Antibody Fv design against a bacterial Ogr/Delta-type zinc finger protein

The target was a bacterial protein containing a zinc finger domain of the Ogr/Delta type. The site addressed on it comprised a cysteine-bearing loop near the N terminus, a second loop and an adjoining helical surface.

Target sequence: MDQKPTCPHCGTEMKKWRTPEYSTWTSNFQWVCFNDECPYYVRGWDWIWKEQGVKASYRHRLDPATGTTGPLPAWDKDAHKDQIIEE

Starting antibody Fv: VH: EVQLVQSGAEVKKPGSSVKVSCKASGYTFTGYFMHWVRQAPGQGLEWIGEIYIRDDFTKYNQKFKDRATLTVDKSTSTAYMELSSLRSEDTAVYYCARRRPGKDLGGLDVWGQGTLVTVSS VL: DIQMTQSPSSVSASVGDRVTITCKASQSVGNFFAWYQQKPGKSPKLLIYKASNLESGVPSRFSDSGSGTDFTLTISSLQPEDFATYFCQQNLGFESTFGGGTKVEIK

This is the structural model for those sequences.
């Protein structure tokens, strides 16, 4: 696994996001795409509103322990950014 | 200079497969997306799919999902598109084209010269 | 799936004419939008990306206006080398899609 993976939707370097203490993930962090102009994030607002009637989107997430990917729900552009682990 | 050079024209029988190559030069291959687009004679452009080269992460037009496979060989800076179960309506010019990464939301800025694939009995 | 409806399908024009080509998306594509030019027997060439940015080396007579769902390519004064087919593209959706094309022909 590369030390700094990039988002497959926009190609931007992902950031380490500290997982909540009560999470079910085995790793203490996830890789997350925090690019506000990422098409996955941008298109998610309309998609989730249409499908669920909720004002939210998703960010792309990569689990460093398993290599699996999935969404991280985001209720605004600043959601989760206080849990970024900076190098 | 930046170039995408594709393999030569192919004549195929219905039911067979074709694998078109696209060799990149003049830039860092793994930093970009590679798209594949086809154009039937006298017709418009049809998107087949894309691959994010660094991760081998693919997305496909649902029309082609079961028949198209996009791969890369990073050691030779070459992208491949394989289309199986060929039919006469697959006769087209097949293009590779790169897309810039990052926040620029760039279009397909460099195109290969095209590969004519003719499917006939 | 986002449909791109491009009009007109063809236009006859003379050198020096102002030409406009429109493209309408079935839902908003933001600025995930590009225009291409294709001459017979040649690969497409990127003209405009991110809805309004002119690609390097493209003459300033080409411009785009619009956003979201409605986009217009304008050639302010048609030159002999501009007779070609033009395509729009969106790249916001899960699948990218092209418009049907507009052939600009000599009158």
């Amino acid at each position: 696994m590369d030390q700094k993976p990039t988002c497959p939707h926009c190609g931007t370097e992902m950031k380490k996001w500290r997982t909540p203490e009560y999470s079910t993930w085995t790793s203490n962090f996830q890789w997350v795409c925090f690019n506000d102009e990422c098409p996955y994030y941008v298109r998610g607002w309309d998609w989730i509103w249409k499908e669920q009637g909720v004002k939210a989107s998703y960010r792309h997430r990569l689990d460093p322990a398993t290599g699996t990917t999935g969404p991280l729900p985001a209720w605004d552009k600043d959601a989760h950014k206080d849990q970024i682990i900076e190098e | 200079e930046v170039q995408l050079v594709q393999s030569g024209a192919e004549v195929k029988k219905p039911g067979s497969s074709v694998k078109v190559s696209c060799k990149a030069s003049g830039y860092t291959f793994t930093g970009y997306f590679m798209h594949w687009v086809r154009q039937a004679p006298g017709q418009g452009l049809e998107w087949i799919g894309e691959i994010y080269i660094r991760d081998d992460f693919t997305k496909y037009n649902q029309k082609f999902k079961d028949r198209a496979t996009l791969t890369v060989d990073k050691s030779t800076s070459t992208a491949y598109m394989e289309l199986s179960s060929l039919r006469s309506e697959d006769t087209a010019v097949y293009y590779c084209a790169r897309r810039r990464p990052g926040k620029d939301l760039g279009g397909l800025d460099v195109w290969g010269q095209g590969t004519l694939v003719t499917v006939s009995s | 799936d986002i449909q791109m409806t491009q009009s007109p399908s063809s236009v006859s024009a003379s050198v020096g004419d102002r030409v406009t080509i429109t493209c309408k998306a079935s839902q908003s594509v933001g600025n995930f939008f590009a225009w291409y030019q294709q001459k017979p027997g040649k690969s497409p060439k990127l003209l405009i990306y991110k809805a309004s940015n002119l690609e390097s080396g493209v003459p300033s007579r080409f411009s785009d206006s619009g956003s979201g769902t409605d986009f217009t390519l304008t050639i302010s004064s048609l030159q002999p080398e501009d007779f070609a087919t033009y395509f729009c593209q969106q790249n916001l959706g899960f699948e990218s899609t092209f418009g049907g094309g507009t052939k600009v022909e000599i009158k």

Antibody residues are labelled HC (heavy chain) or LC (light chain) and numbered sequentially along each chain, not by an antibody scheme. All structures were modelled, and every effect on binding came from a computed interface score rather than an experiment. Each design was compared with the parent sequence, the best obtained up to that point.

In the starting model, HC F33, Y52, F57 and P101 surrounded the target loop from T6 to G11. HC Y52 hydrogen bonded to target T6, HC R54 to the backbone of target K4, and the HC G102 backbone to that of target C10. LC F32 and L92 covered target P39 and V42 on the helical surface, while LC K50 formed a salt bridge with target E37.

The first design combined HC F33Y with LC L92G and was predicted to be severely damaging. HC F33 had rested against target P8, H9, C10 and G11, and LC L92 against target P39, V42 and R43, but the mutant could not be placed reliably. An added hydroxyl may have crowded the loop, or glycine may have left the helical surface uncovered; the two effects were not separated.

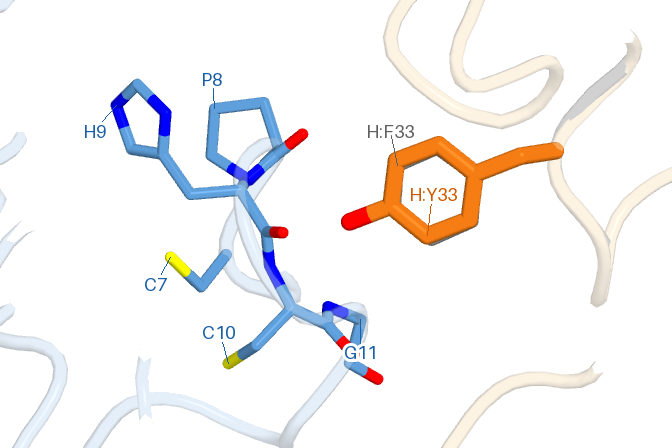
HC F33Y is overlaid on the parent pose beside target C7 to G11, with the old side chain in gray, the new in orange and the target in blue. Dashes in these pictures mark polar contacts in a single prediction; the description keeps to bonds found in a majority of the models.

The second design, LC F94Q, was far inferior by the score. The phenylalanine, in CDR-L3, had only grazed target R43, yet no dependable binding mode emerged once it was replaced. So marginal a contact did not explain so large a loss.

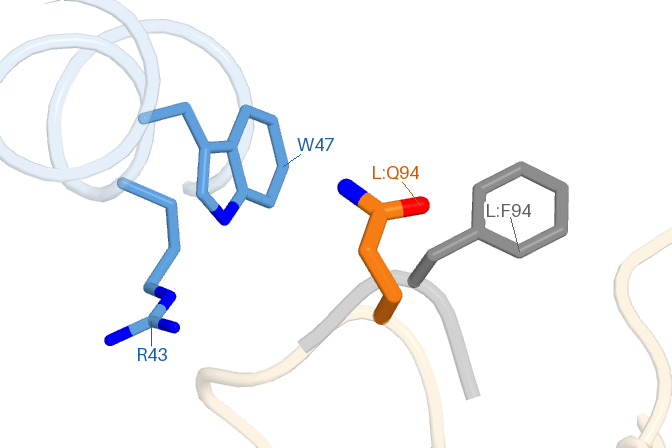
LC F94Q is shown with target R43 and W47.

LC G30Y, in CDR-L1, was predicted to be advantageous. The glycine had made no lasting contact with the target, whereas the tyrosine lay against target V42. Its ring probably extended the nonpolar cover that LC F32 and L92 already gave this valine. The design became the parent sequence.

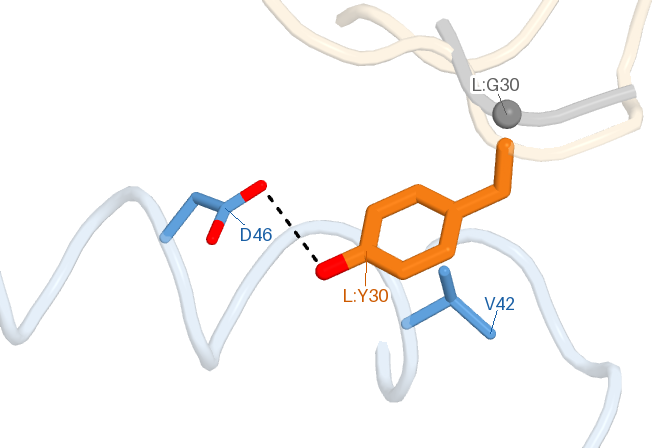
LC G30Y is shown with target V42 and D46.

LC F94Q was then repeated on the new parent and was predicted to destabilize the complex. Here the phenylalanine packed against target R43, and so did the glutamine. A flexible amide may have been a poorer surface for the arginine than a flat aromatic ring, and the parent was retained.

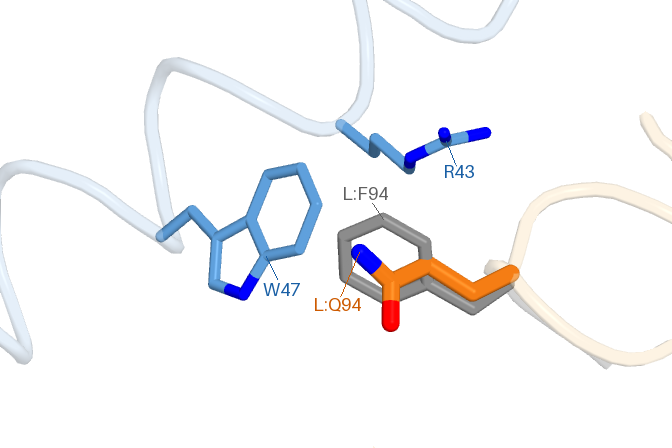
LC F94Q, in the LC Y30 background, appears beside target R43 and W47.

HC D55F, in CDR-H2, was inferior by the score. The aspartate had brushed target T6 and P8, and the phenylalanine made similarly faint contact with target P5 and T6. A hydrophobic ring at this edge presumably remained exposed, gaining little packing in exchange for a well-solvated charge.

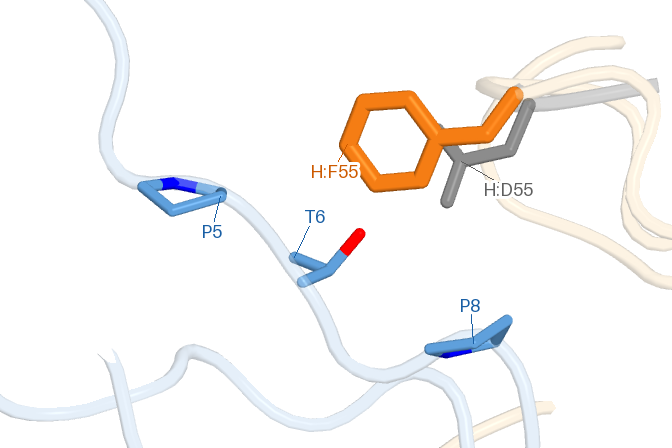
HC D55F is drawn with target P5, T6 and P8.

The pairing of HC R100G with LC Y30G was predicted to destabilize the complex greatly. It removed the tyrosine that covered target V42, along with a CDR-H3 arginine that had no persistent target contact, and left the antibody's placement uncertain. Because LC Y30G merely restored the starting residue, the loss of a defined pose pointed to HC R100G. Glycine there may have loosened the loop that presented HC P101 and G102 to the target.

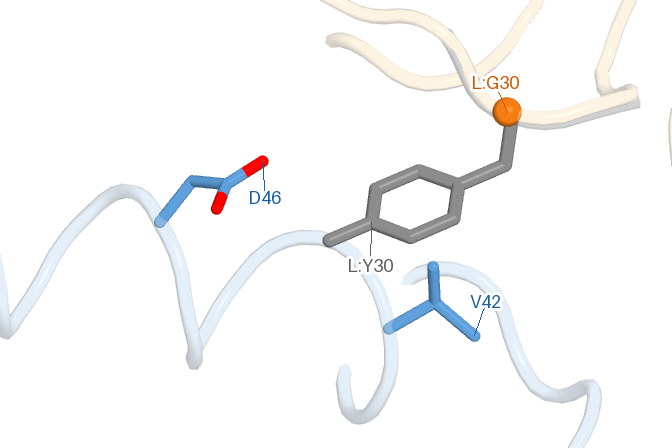
LC Y30G is superimposed on the parent pose near target V42 and D46.

LC K50L together with LC L92Q was predicted to be highly damaging. In the parent, LC K50 of CDR-L2 paired with target E37, and LC L92 lay across target P39, V42 and R43; the mutant gave no trustworthy model of the complex. Leucine could not supply the salt bridge, and glutamine brought a polar group to a largely nonpolar patch, so either mutation could have been responsible.

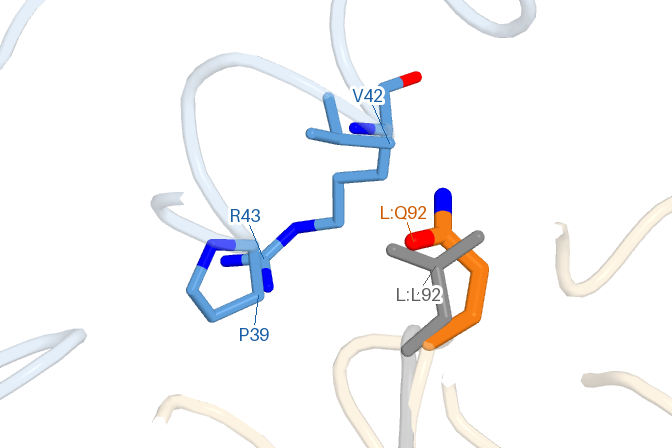
LC L92Q is laid onto the parent pose with target P39, V42 and R43.

The triple mutation HC F33W, Y52W and D55T was markedly inferior by the score. HC F33 and Y52 had fitted against the target's cysteine loop, with HC D55 at its margin, and no reliable pose survived their replacement. The tryptophans may have been too bulky, and HC Y52W also removed the hydroxyl available to target T6, although no single cause was isolated.

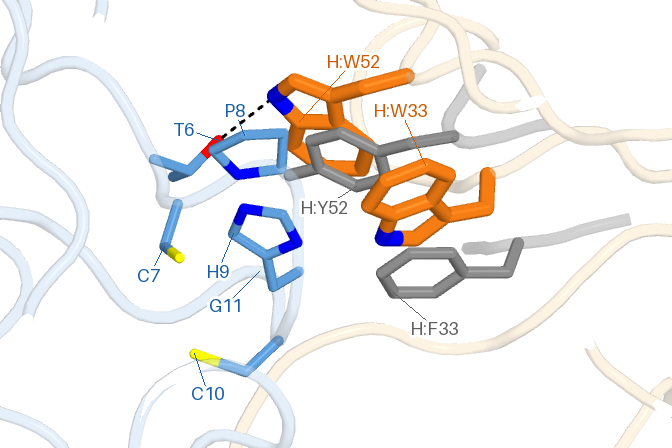
HC F33W and Y52W are shown with the target loop from T6 to G11.

A design carrying HC D56G, HC D104I and LC F94Q was predicted to stabilize the complex. Neither HC position contacted the target consistently, before or after mutation, while LC Q94 now hydrogen bonded to target R43 where the phenylalanine had packed. Since LC F94Q alone had twice been unfavorable, the HC mutations may have adjusted the loops so that this bond could form, or may have brought a gain of their own. All three were carried into the parent sequence.

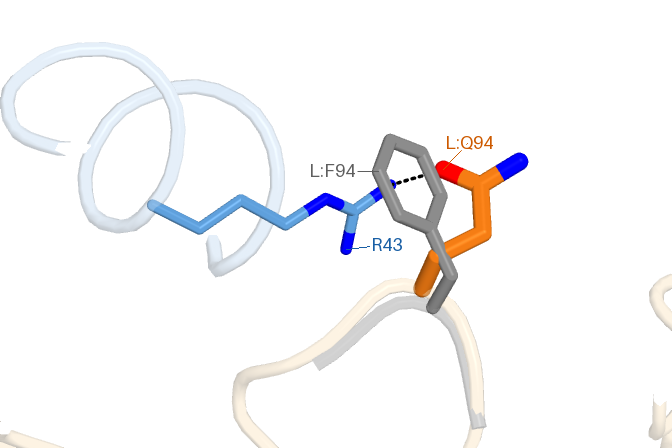
LC F94Q is shown next to target R43.

HC L105I, in CDR-H3, was predicted to be strongly damaging. The leucine had sat against target P39, but the isoleucine variant could not be positioned with confidence. As the two side chains are isomers, shape was the likely cause: branching nearer the backbone could have spoiled the fit against the proline or altered the loop.

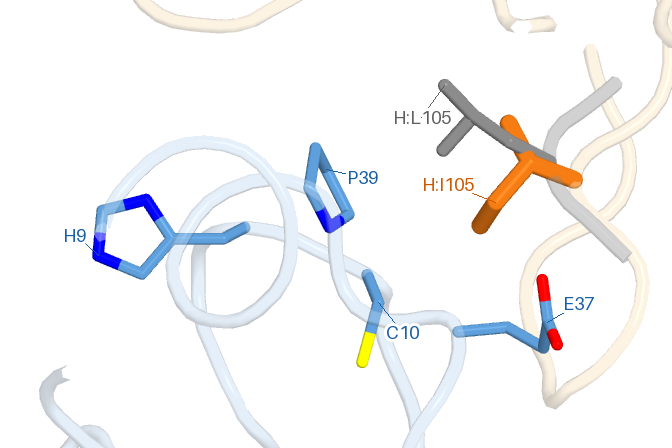
HC L105I is drawn among target H9, C10, E37 and P39.

LC L54R with LC L92M was far inferior to the parent by the score. LC L54 had no sustained target contact, whereas LC L92 had both covered the helical patch and made a backbone hydrogen bond to target R43. The modelled complex became too uncertain for new contacts to be assigned.

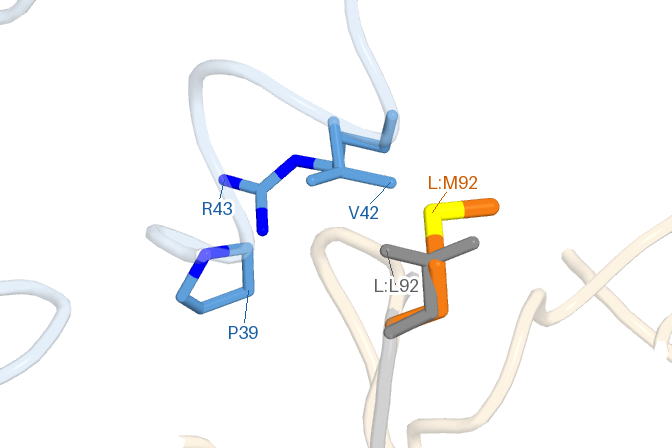
LC L92M is overlaid on the parent pose beside target P39, V42 and R43.

LC L92M alone was predicted to destabilize the complex severely. Again no defined pose replaced the leucine's contacts with target P39, V42 and R43, so this mutation was sufficient without LC L54R. Methionine is nonpolar but longer and unbranched. Together with the glycine and glutamine designs, this suggested that the patch required the particular shape of leucine.

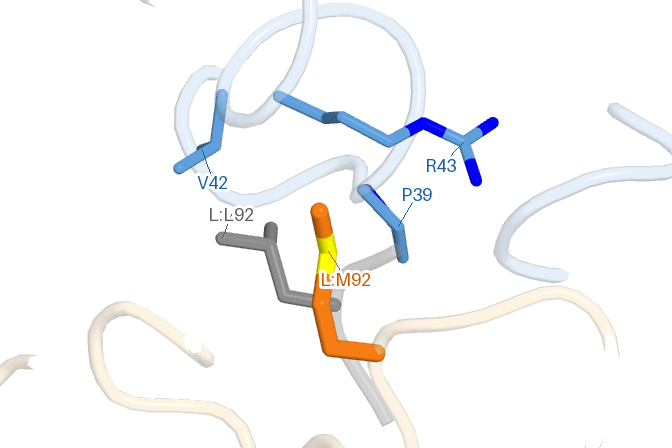
The single mutation LC L92M appears with target P39, V42 and R43.

HC Y52V combined with HC K59Q was predicted to be very damaging. In the parent, HC Y52 hydrogen bonded to target T6 and packed against target P8 and G11, while HC K59 hydrogen bonded to target H9 despite lying near the like charge of target R43. The mutant had no well-defined binding mode. Any relief of repulsion was apparently outweighed by the loss of the aromatic ring, the hydrogen bonds, or both.

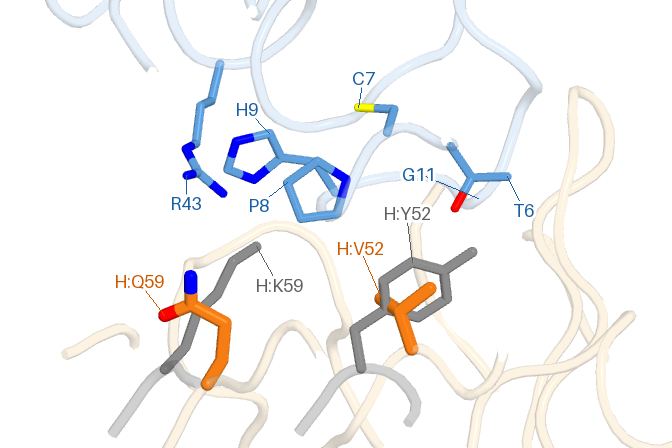
HC Y52V and K59Q are shown with target T6 to H9, G11 and R43.

LC Q94I was inferior by the score. Isoleucine still touched target R43 but could not reproduce the glutamine's hydrogen bond. In this background a polar partner seemed to suit the arginine better than aliphatic packing, and the glutamine was kept.

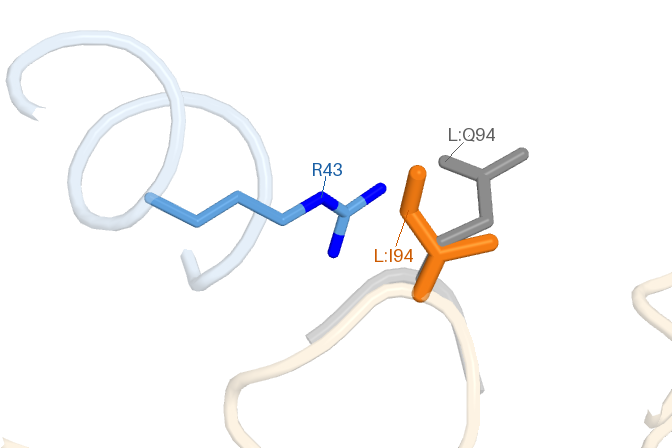
LC Q94I is drawn beside target R43.

LC F33L with LC N91Q was predicted to be advantageous, and both mutations were retained. LC position 33 made no regular target contact with either side chain, and LC position 91 only skimmed target P39 in both models. Elsewhere, however, HC R99 gained a hydrogen bond to the backbone of target H9. Repacking within the antibody may have shifted CDR-H3, though neither mutation could be credited individually.

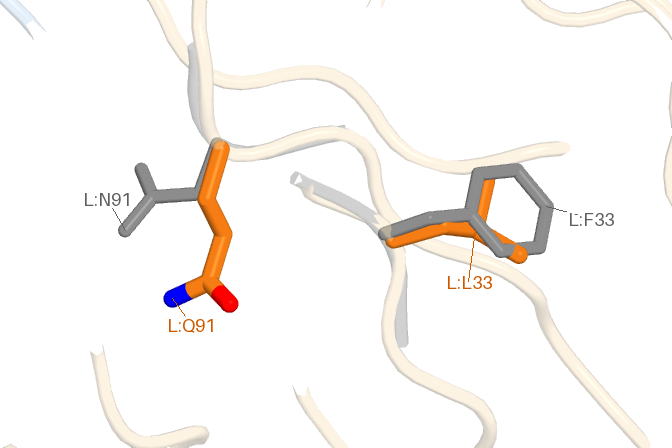
LC N91Q and F33L are shown, with no target residue near enough to be drawn.

This design was the best overall and far superior to the starting Fv by the score, with a confidently predicted interface. It carried HC D56G and D104I, and LC G30Y, F33L, N91Q and F94Q.

Final Fv: VH: EVQLVQSGAEVKKPGSSVKVSCKASGYTFTGYFMHWVRQAPGQGLEWIGEIYIRDGFTKYNQKFKDRATLTVDKSTSTAYMELSSLRSEDTAVYYCARRRPGKILGGLDVWGQGTLVTVSS VL: DIQMTQSPSSVSASVGDRVTITCKASQSVYNFLAWYQQKPGKSPKLLIYKASNLESGVPSRFSDSGSGTDFTLTISSLQPEDFATYFCQQQLGQESTFGGGTKVEIK

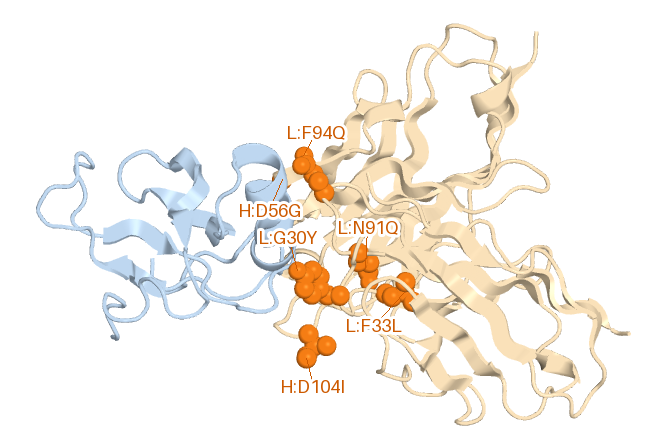
The whole final complex is shown with the target in pale blue, the antibody in pale orange and the mutated side chains as orange spheres.

Taken together, the predictions favored a binder that held the target's cysteine loop with aromatic side chains at HC F33, Y52 and F57, supported by HC P101 and by hydrogen bonds from HC Y52, K59, R99 and the G102 backbone. Over target P39 and V42 they favored leucines at HC 105 and LC 92 and aromatic rings at LC 30 and 32, with a positive charge at LC 50 facing target E37. Glutamine at LC 94 was favored only in the company of HC D56G and D104I, and its bond to target R43 was not among the main contacts of the final model.

The predictions argued against even conservative replacement of either leucine, against a hydrophobic ring at the peripheral HC 55, and against glycine at HC 100. On the less direct evidence of combined mutations, they also disfavored resizing HC F33 or Y52 and removing the lysines at LC 50 and HC 59. The preferred designs left this closely fitted core intact, added packing at its rim and varied the supporting residues around it.